# Binding a strand and its flanking helices on tropinone reductase

A tyrosine on a helix marks one side of this site on tropinone reductase from Colocasia esculenta. Nearby, a β-strand offers backbone hydrogen bonds, and another helix presents small, mostly nonpolar side chains.

Target sequence: MGSIMFISSVASLVALHNMIAYAASKGALNQVTRNLACEWAKDGIRTNCVAPWIIRTSFVEAALQNEEILEEIHSRTPLRRVGETHEVSSLVAYLCMPAASYMMGQVISVDGGMTVNGFYPTHD

Starting minibinder, 66 residues: GIQYDPARQVLSEEIDDEEEIFDTADELQVEADSLGVDLGPPPVIIVTVYPDENGKEKIRVFLMRL

Backbone model:
């Protein structure tokens, strides 16, 4: 029994500014996830995918020092913060566990609510 | 250690803990750059989990071109 996890992006699920090629590439991973889940199920291999929004990594940290960028991220994210790497890796670990044995071909966002936030003004 | 398969242009490394996934992906990208391997933007991150011969779960992070 084995598991394969792809790391996609919310850019594959919603339109983000100036990211056409990136989004297309990550969308391809979403479809590969579905195809492998079906094709390799007979071999005992589960395939799933996580799609993060903005996660605090060393590559991203410099951009997060920009107050205007951070405000944009917070305003569009219901949780009003970026995610942390353990908040993604914990889902990856769970999806590989026997407890997730019936989950196949899924693309699951880890995004603080960003992709389900159509138009939700700041307020109480 | 980092493993590189030049025939497939895939870099990988075994890790002990899922918390290492993203730091490992960063390390693999640095190694790809030093080897002159173009993984394209964005590189693909794949994580596999499989049992070894003793039943212990092994986690491996791959970085490759889409």
């Amino acid at each position: 029994m084995g598991s394969i996890m792809f790391i996609s992006s919310v850019a594959s699920l919603v339109a983000l500014h100036n990211m056409i090629a990136y989004a297309a590439s990550k969308g391809a991973l979403n479809q590969v996830t579905r195809n492998l889940a079906c094709e390799w199920a007979k071999d005992g291999i589960r395939t799933n995918c996580v799609a993060p929004w903005i996660i605090r990594t060393s590559f991203v940290e410099a951009a997060l020092q920009n107050e205007e960028i951070l405000e944009e991220i917070h305003s569009r994210t219901p949780l009003r913060r970026v995610g942390e790497t353990h908040e993604v890796s914990s889902l990856v670990a769970y999806l590989c566990m026997p407890a997730a044995s019936y989950m196949m071909g899924q693309v699951i966002s880890v995004d603080g609510g960003m992709t389900v936030n159509g138009f939700y003004p700041t307020h109480d | 250690g980092i493993q590189y398969d030049p025939a497939r242009q895939v870099l990988s490394e075994e890790i002990d803990d899922e918390e290492e996934i993203f730091d490992t992906a960063d390390e693999l990208q640095v190694e790809a750059d030093s080897l002159g391997v173009d993984l394209g933007p964005p590189p693909v991150i794949i994580v596999t989990v499989y049992p070894d011969e003793n039943g212990k779960e092994k986690i491996r992070v791959f970085l490759m071109r889409l």

All structures and outcomes here are computed predictions, and none has been tested in an experiment.

In the starting design, Ile45, Val47 and Val49 of the binder's third strand pair with the backbone of target Ile7, Met5 and Ser3. The binder's first helix lies against the target helix carrying Val92, and binder Pro42 meets the landmark tyrosine, target Tyr22. Every substitution is in the binder, and each mutant is compared with the parent, the best design so far.

## The paired strand and the first helix

With leucine in place of Val47, predicted affinity is lower. Valine pairs with the backbone of target Met5, whereas the mutant has no reliable placement. Leucine's longer reach and weaker preference for strands may both count against it.

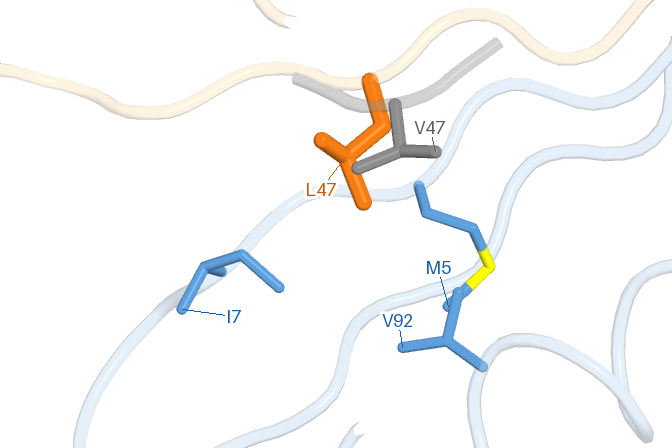
Leucine in place of Val47 near target Met5, Ile7 and Val92, with the old side chain gray, the new one orange and target residues blue. Throughout, dashed lines are the polar contacts of just the one model drawn; a bond that most other predictions lack is treated as absent in the text.

Serine in place of Glu18, together with tyrosine in place of Ile21, scores far below the parent. The original residues rest on target Ser89, Ala93 and Val92, and the mutant's position is uncertain. Serine may cover too little, or tyrosine may crowd the helices.

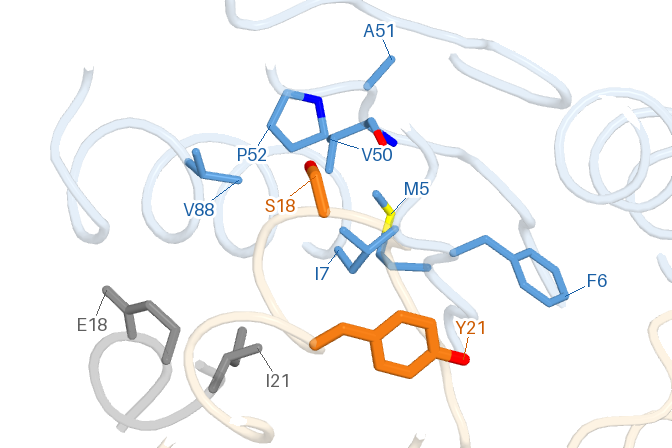
Serine in place of Glu18 and tyrosine in place of Ile21, overlaid on the parent's pose near target Met5, Phe6, Ile7 and Val88.

## The loop and the strand that follows it

Phenylalanine in place of Pro42 outperforms the parent in silico and is carried forward. Proline touches target Tyr22, Ser25 and Lys26, while phenylalanine settles against Ala21 and Tyr22. Its flat ring plausibly suits the alanine methyl group and the tyrosine ring.

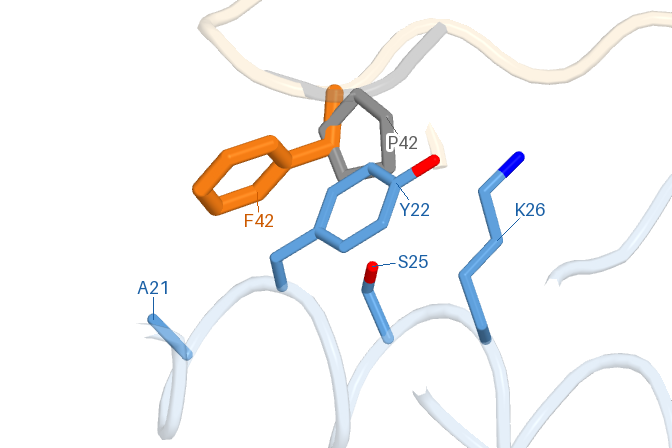
Phenylalanine in place of Pro42, with target Ala21, Tyr22, Ser25 and Lys26.

Valine in place of Thr48 leaves predicted affinity about the same, so threonine stays. Both strand residues only graze target Ser3 and Ile4, suggesting that the hydroxyl matters little.

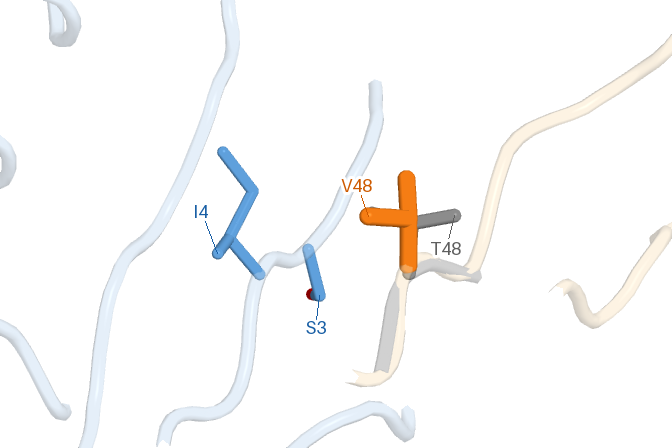
Valine in place of Thr48, beside target Ser3 and Ile4.

A mutant with aspartate in place of Pro51 scores level with the parent and is not kept. At this end of the strand, either residue hardly reaches target Met1.

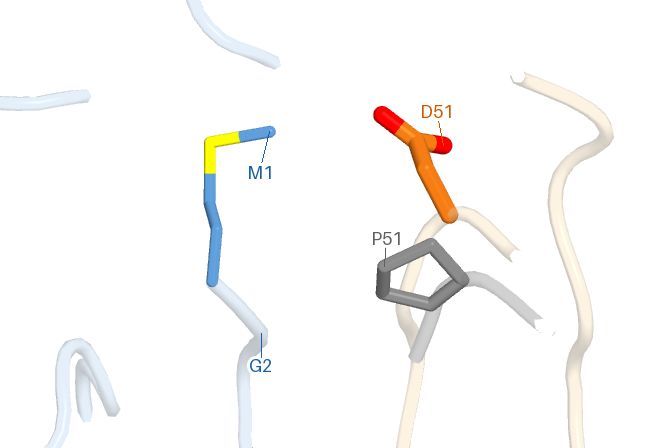
Aspartate in place of Pro51, near target Met1 and Gly2.

Tyrosine in place of Phe42 is neither favored nor disfavored by the calculation, and phenylalanine remains. Both rings lie against target Ala21 and Tyr22, with no evident gain from the hydroxyl.

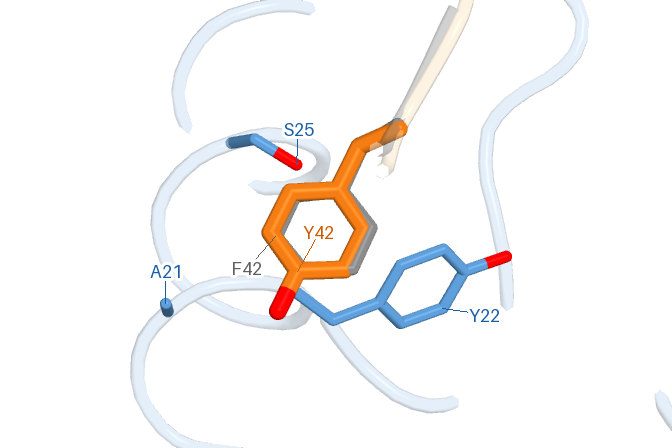
Tyrosine in place of Phe42, with target Ala21, Tyr22 and Ser25.

## The middle of the first helix

Combining isoleucine in place of Phe22 with lysine in place of Pro43 lowers predicted affinity sharply. In the parent, phenylalanine covers target Thr85 and Val88 and the loop proline brushes target Lys26; the mutant cannot be placed with confidence. Losing the ring, loosening the loop or bringing like charges together could each contribute.

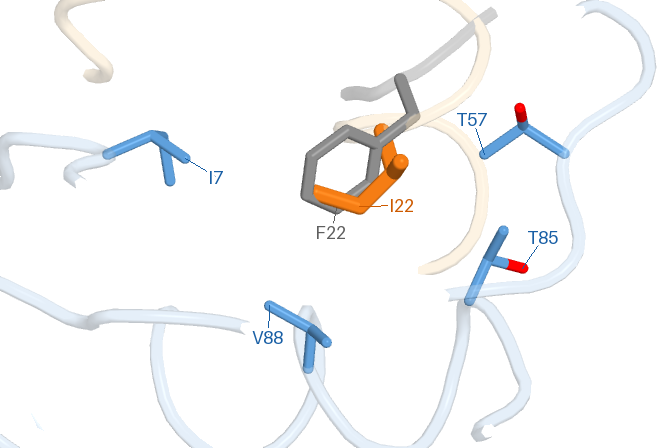
Isoleucine in place of Phe22, with target Ile7, Thr57, Thr85 and Val88.

Tyrosine in place of Phe22 performs like the parent in silico and is not adopted. It keeps the contacts with target Thr85 and Val88 and adds Thr57, so either aromatic ring appears to fit.

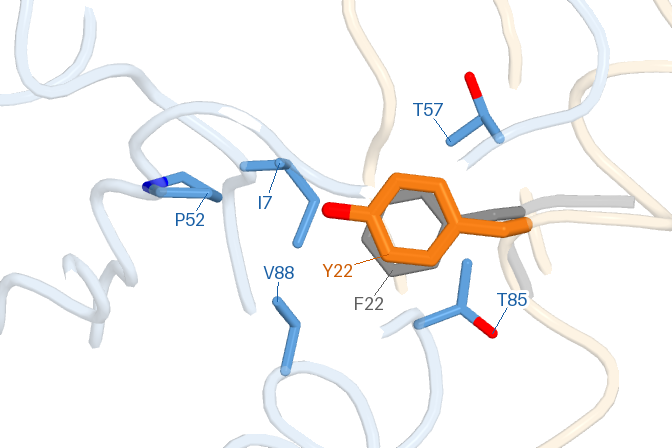
Tyrosine in place of Phe22, near target Thr57, Thr85 and Val88.

## The C-terminus and the start of the first helix

Serine in place of Asp17, with glutamine in place of Leu66, scores above the parent, and both are carried forward. Neither loop residue at binder position 17 makes a lasting target contact. Glutamine keeps leucine's contact with target Ser25 and adds a hydrogen bond to its backbone, while binder Glu18 loses touch with target Ser89. The new bond may help, but neither substitution is tested alone.

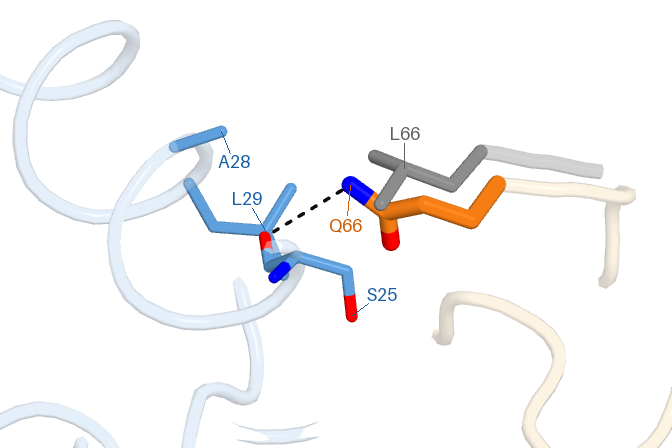
Glutamine in place of Leu66, with target Ser25, Ala28 and Leu29.

Predicted affinity is higher with phenylalanine in place of Glu18, and this mutant becomes the parent. Glutamate touches only target Ala93, whereas the ring spans Val92, Ala93 and Cys96. Binder Val47 also gains contact with target Val92. This nonpolar patch probably prefers a broad hydrophobic cover to a carboxylate, which is costly to remove from water.

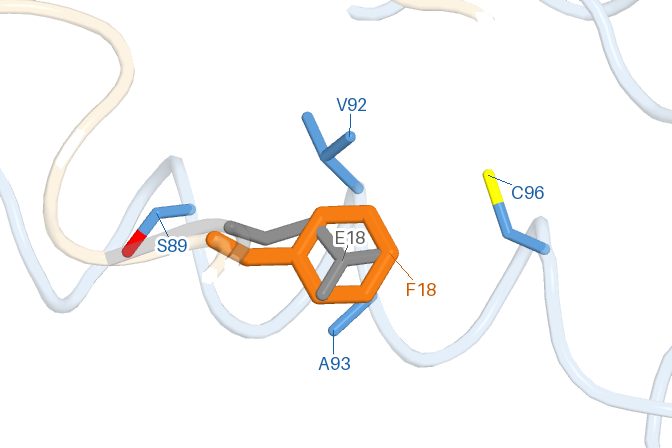
Phenylalanine in place of Glu18, with target Ser89, Val92, Ala93 and Cys96.

## Along the paired strand

Methionine in place of Ile46 makes little difference to the calculation, so isoleucine stays. Methionine keeps the contact with target Phe6 and adds Ile4. Elsewhere, binder Val44 gains target Phe6 and binder Val47 loses target Val92, perhaps an even trade.

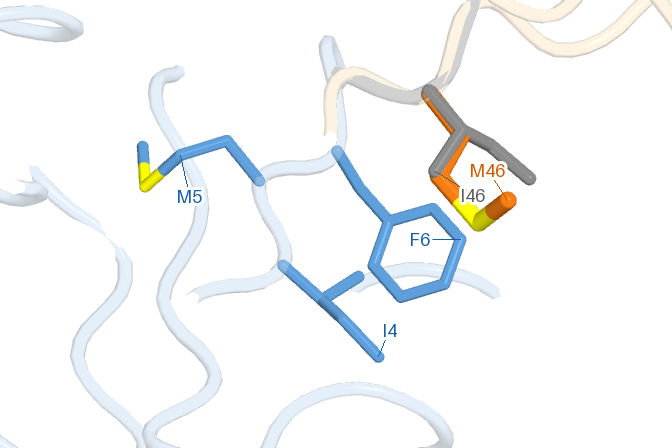
Methionine in place of Ile46, beside target Ile4, Met5 and Phe6.

With phenylalanine in place of Leu11 and asparagine in place of Pro51, the mutant roughly matches the parent in silico and is set aside. Binder position 11, on the second strand, has no persistent target contact in either form, and position 51 still only skims target Met1.

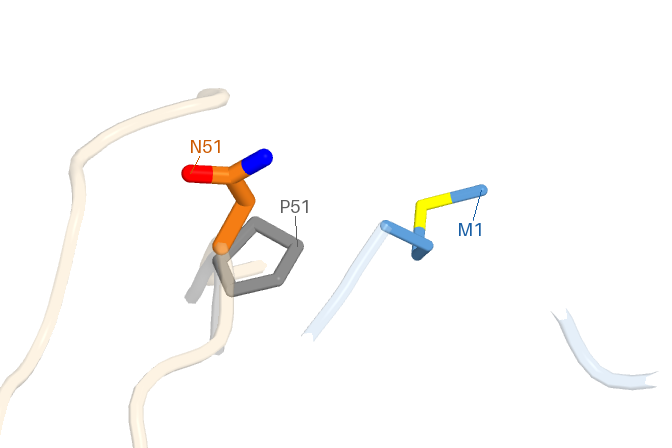
Asparagine in place of Pro51, near target Met1.

Phenylalanine in place of Val47 is strongly disfavored by the calculation. The backbone bond to target Met5 survives, but the side chain now leans on Met5 instead of target Val92. Binder Ile21 also shifts from target Val92 to Ser89. As with leucine, the likely problem is too much bulk where strand and helices meet.

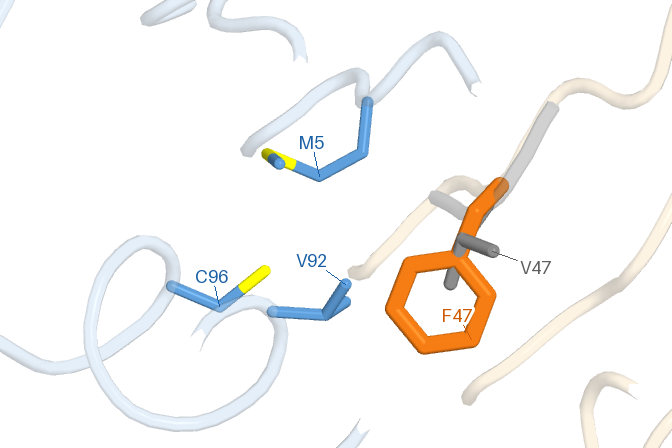
Phenylalanine in place of Val47, with target Met5, Val92 and Cys96.

Leucine in place of Phe42, paired with lysine in place of Ile46, underperforms in silico. Leucine retains target Tyr22 but loses Ala21, and lysine touches target Ile4 as well as Phe6. Binder Tyr50 gains target Gly2, while binder Val47 loses target Val92. The cost could come from the missing ring or from a charge among nonpolar neighbors.

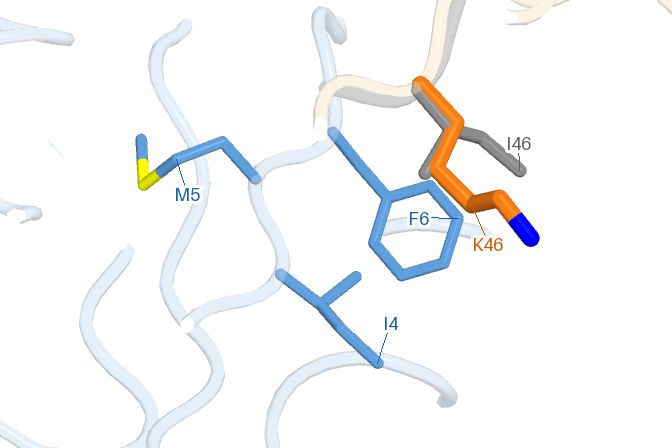
Lysine in place of Ile46, beside target Ile4, Met5 and Phe6.

## The C-terminus and the neighboring strand

Isoleucine in place of Val49, with proline in place of Gln66, gives lower predicted affinity. Isoleucine preserves the backbone bond to target Ser3 and the contact with Cys96, and adds packing against Ser3. Proline loses the hydrogen bond and most of the contact with target Ser25, and binder Val47 parts from target Val92. Either substitution could be responsible.

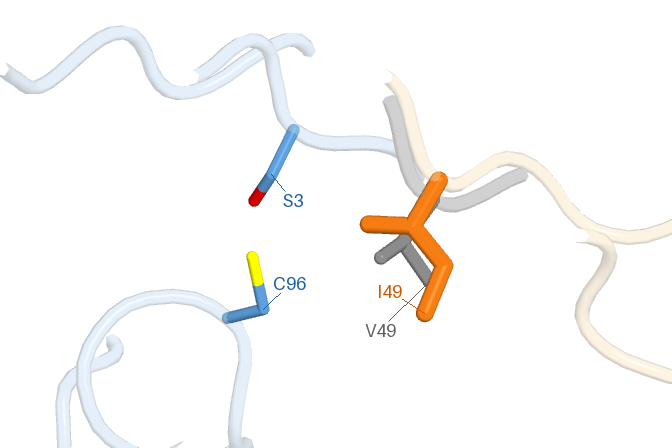
Isoleucine in place of Val49, with target Ser3 and Cys96.

Glutamate in place of Gln66 scores on a par with the parent, which keeps glutamine. A hydrogen bond to target Ser25 replaces glutamine's packing and its bond to that residue's backbone, apparently serving about as well.

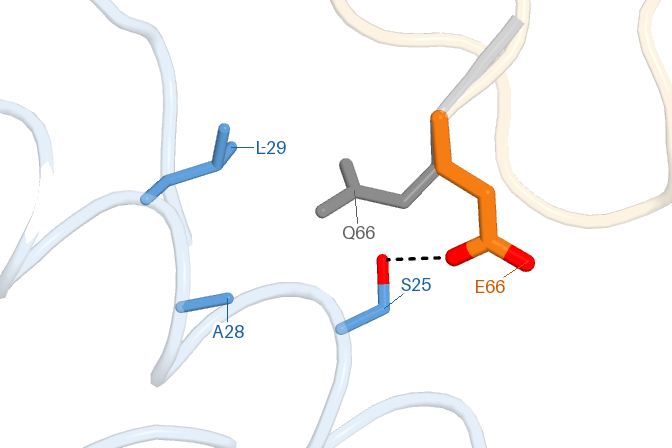
Glutamate in place of Gln66, near target Ser25, Ala28 and Leu29.

Predicted affinity hardly changes with serine in place of Val44 and leucine in place of Gln66, and neither is kept. Serine touches target Leu29 as valine does. Leucine also rests on Leu29, giving up the bond to target Ser25, and binder Val47 loses target Val92. That hydrogen bond therefore seems dispensable, at least in this combination.

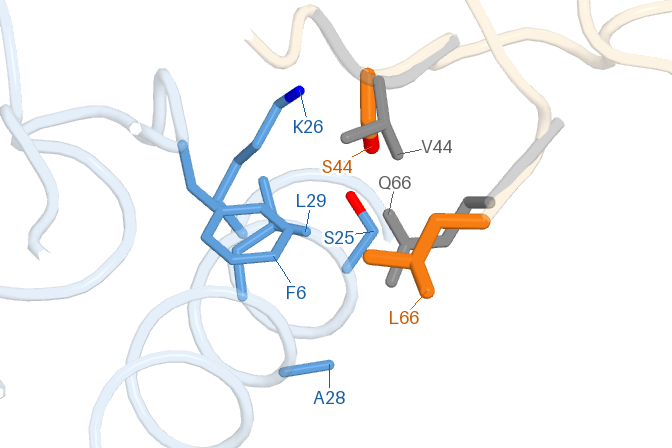
Serine in place of Val44 and leucine in place of Gln66, near target Phe6, Ser25 and Leu29.

## Both ends of the helical contact

The mutant with valine in place of Phe18 and asparagine in place of Thr48 underperforms by a wide margin in silico. Valine touches target Ser89 and Ala93 but gives up the ring's contacts with Val92 and Cys96, and binder Val47 also loses target Val92. Asparagine, like threonine, scarcely meets target Ser3 and Ile4. Loss of the ring is the likelier cause, although asparagine could also weaken the strand.

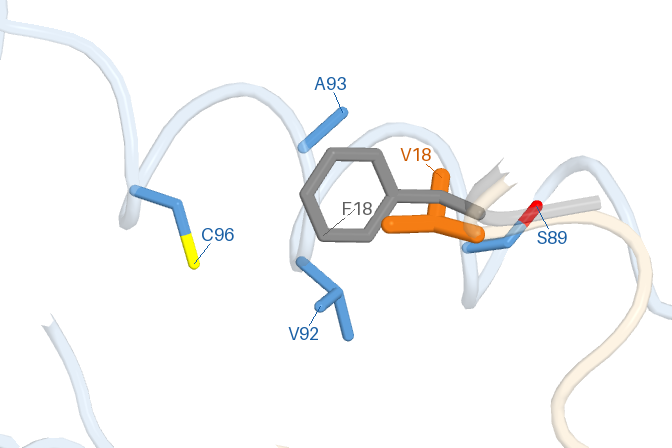
Valine in place of Phe18, with target Ser89, Val92, Ala93 and Cys96.

Glutamate in place of Asp26 scores about the same as the parent, so aspartate stays. Both hydrogen-bond to target Ser58, and glutamate adds packing and a bond to its backbone. The contacts do not explain why this brings no gain.

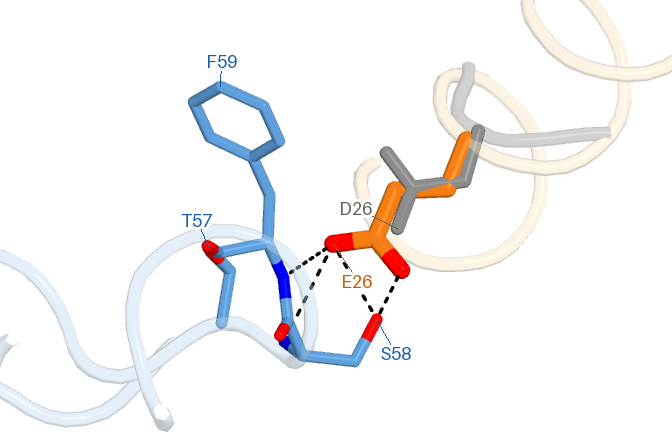
Glutamate in place of Asp26, near target Thr57, Ser58 and Phe59.

## The whole interface

The best design carries Ser17, Phe18, Phe42 and Gln66. It scores far above the starting design, and its interface is modelled with confidence.

Final sequence: GIQYDPARQVLSEEIDSFEEIFDTADELQVEADSLGVDLGPFPVIIVTVYPDENGKEKIRVFLMRQ

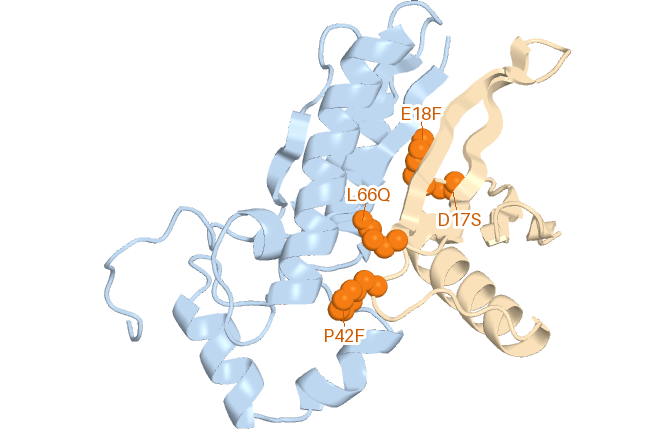
The final complex, with the target pale blue, the binder pale orange and side chains that differ from the start as orange spheres.

The predictions favor a binder strand whose β-branched Ile45, Val47 and Val49 pair with the target's backbone, with isoleucine or methionine at position 46 against target Phe6. Around it they favor aromatic rings: phenylalanine at binder position 18 over target Val92, Ala93 and Cys96, and phenylalanine or tyrosine both at position 42, against target Ala21 and Tyr22, and at position 22, against target Thr85 and Val88. Single substitutions support the advantage of a ring at 18 and 42, while the evidence at 22 is less direct.

The edges are more tolerant in the calculation. Binder position 26 accepts either acidic residue, position 66 accepts glutamine or glutamate, and the single substitutions at 48 and 51 change little. The clearest thing to avoid is a side chain larger than valine at binder position 47. With less certainty, the paired substitutions also argue against a small residue at 18, tyrosine at 21, losing the ring at 22, lysine at 43 or 46, and isoleucine at 49 combined with proline at 66.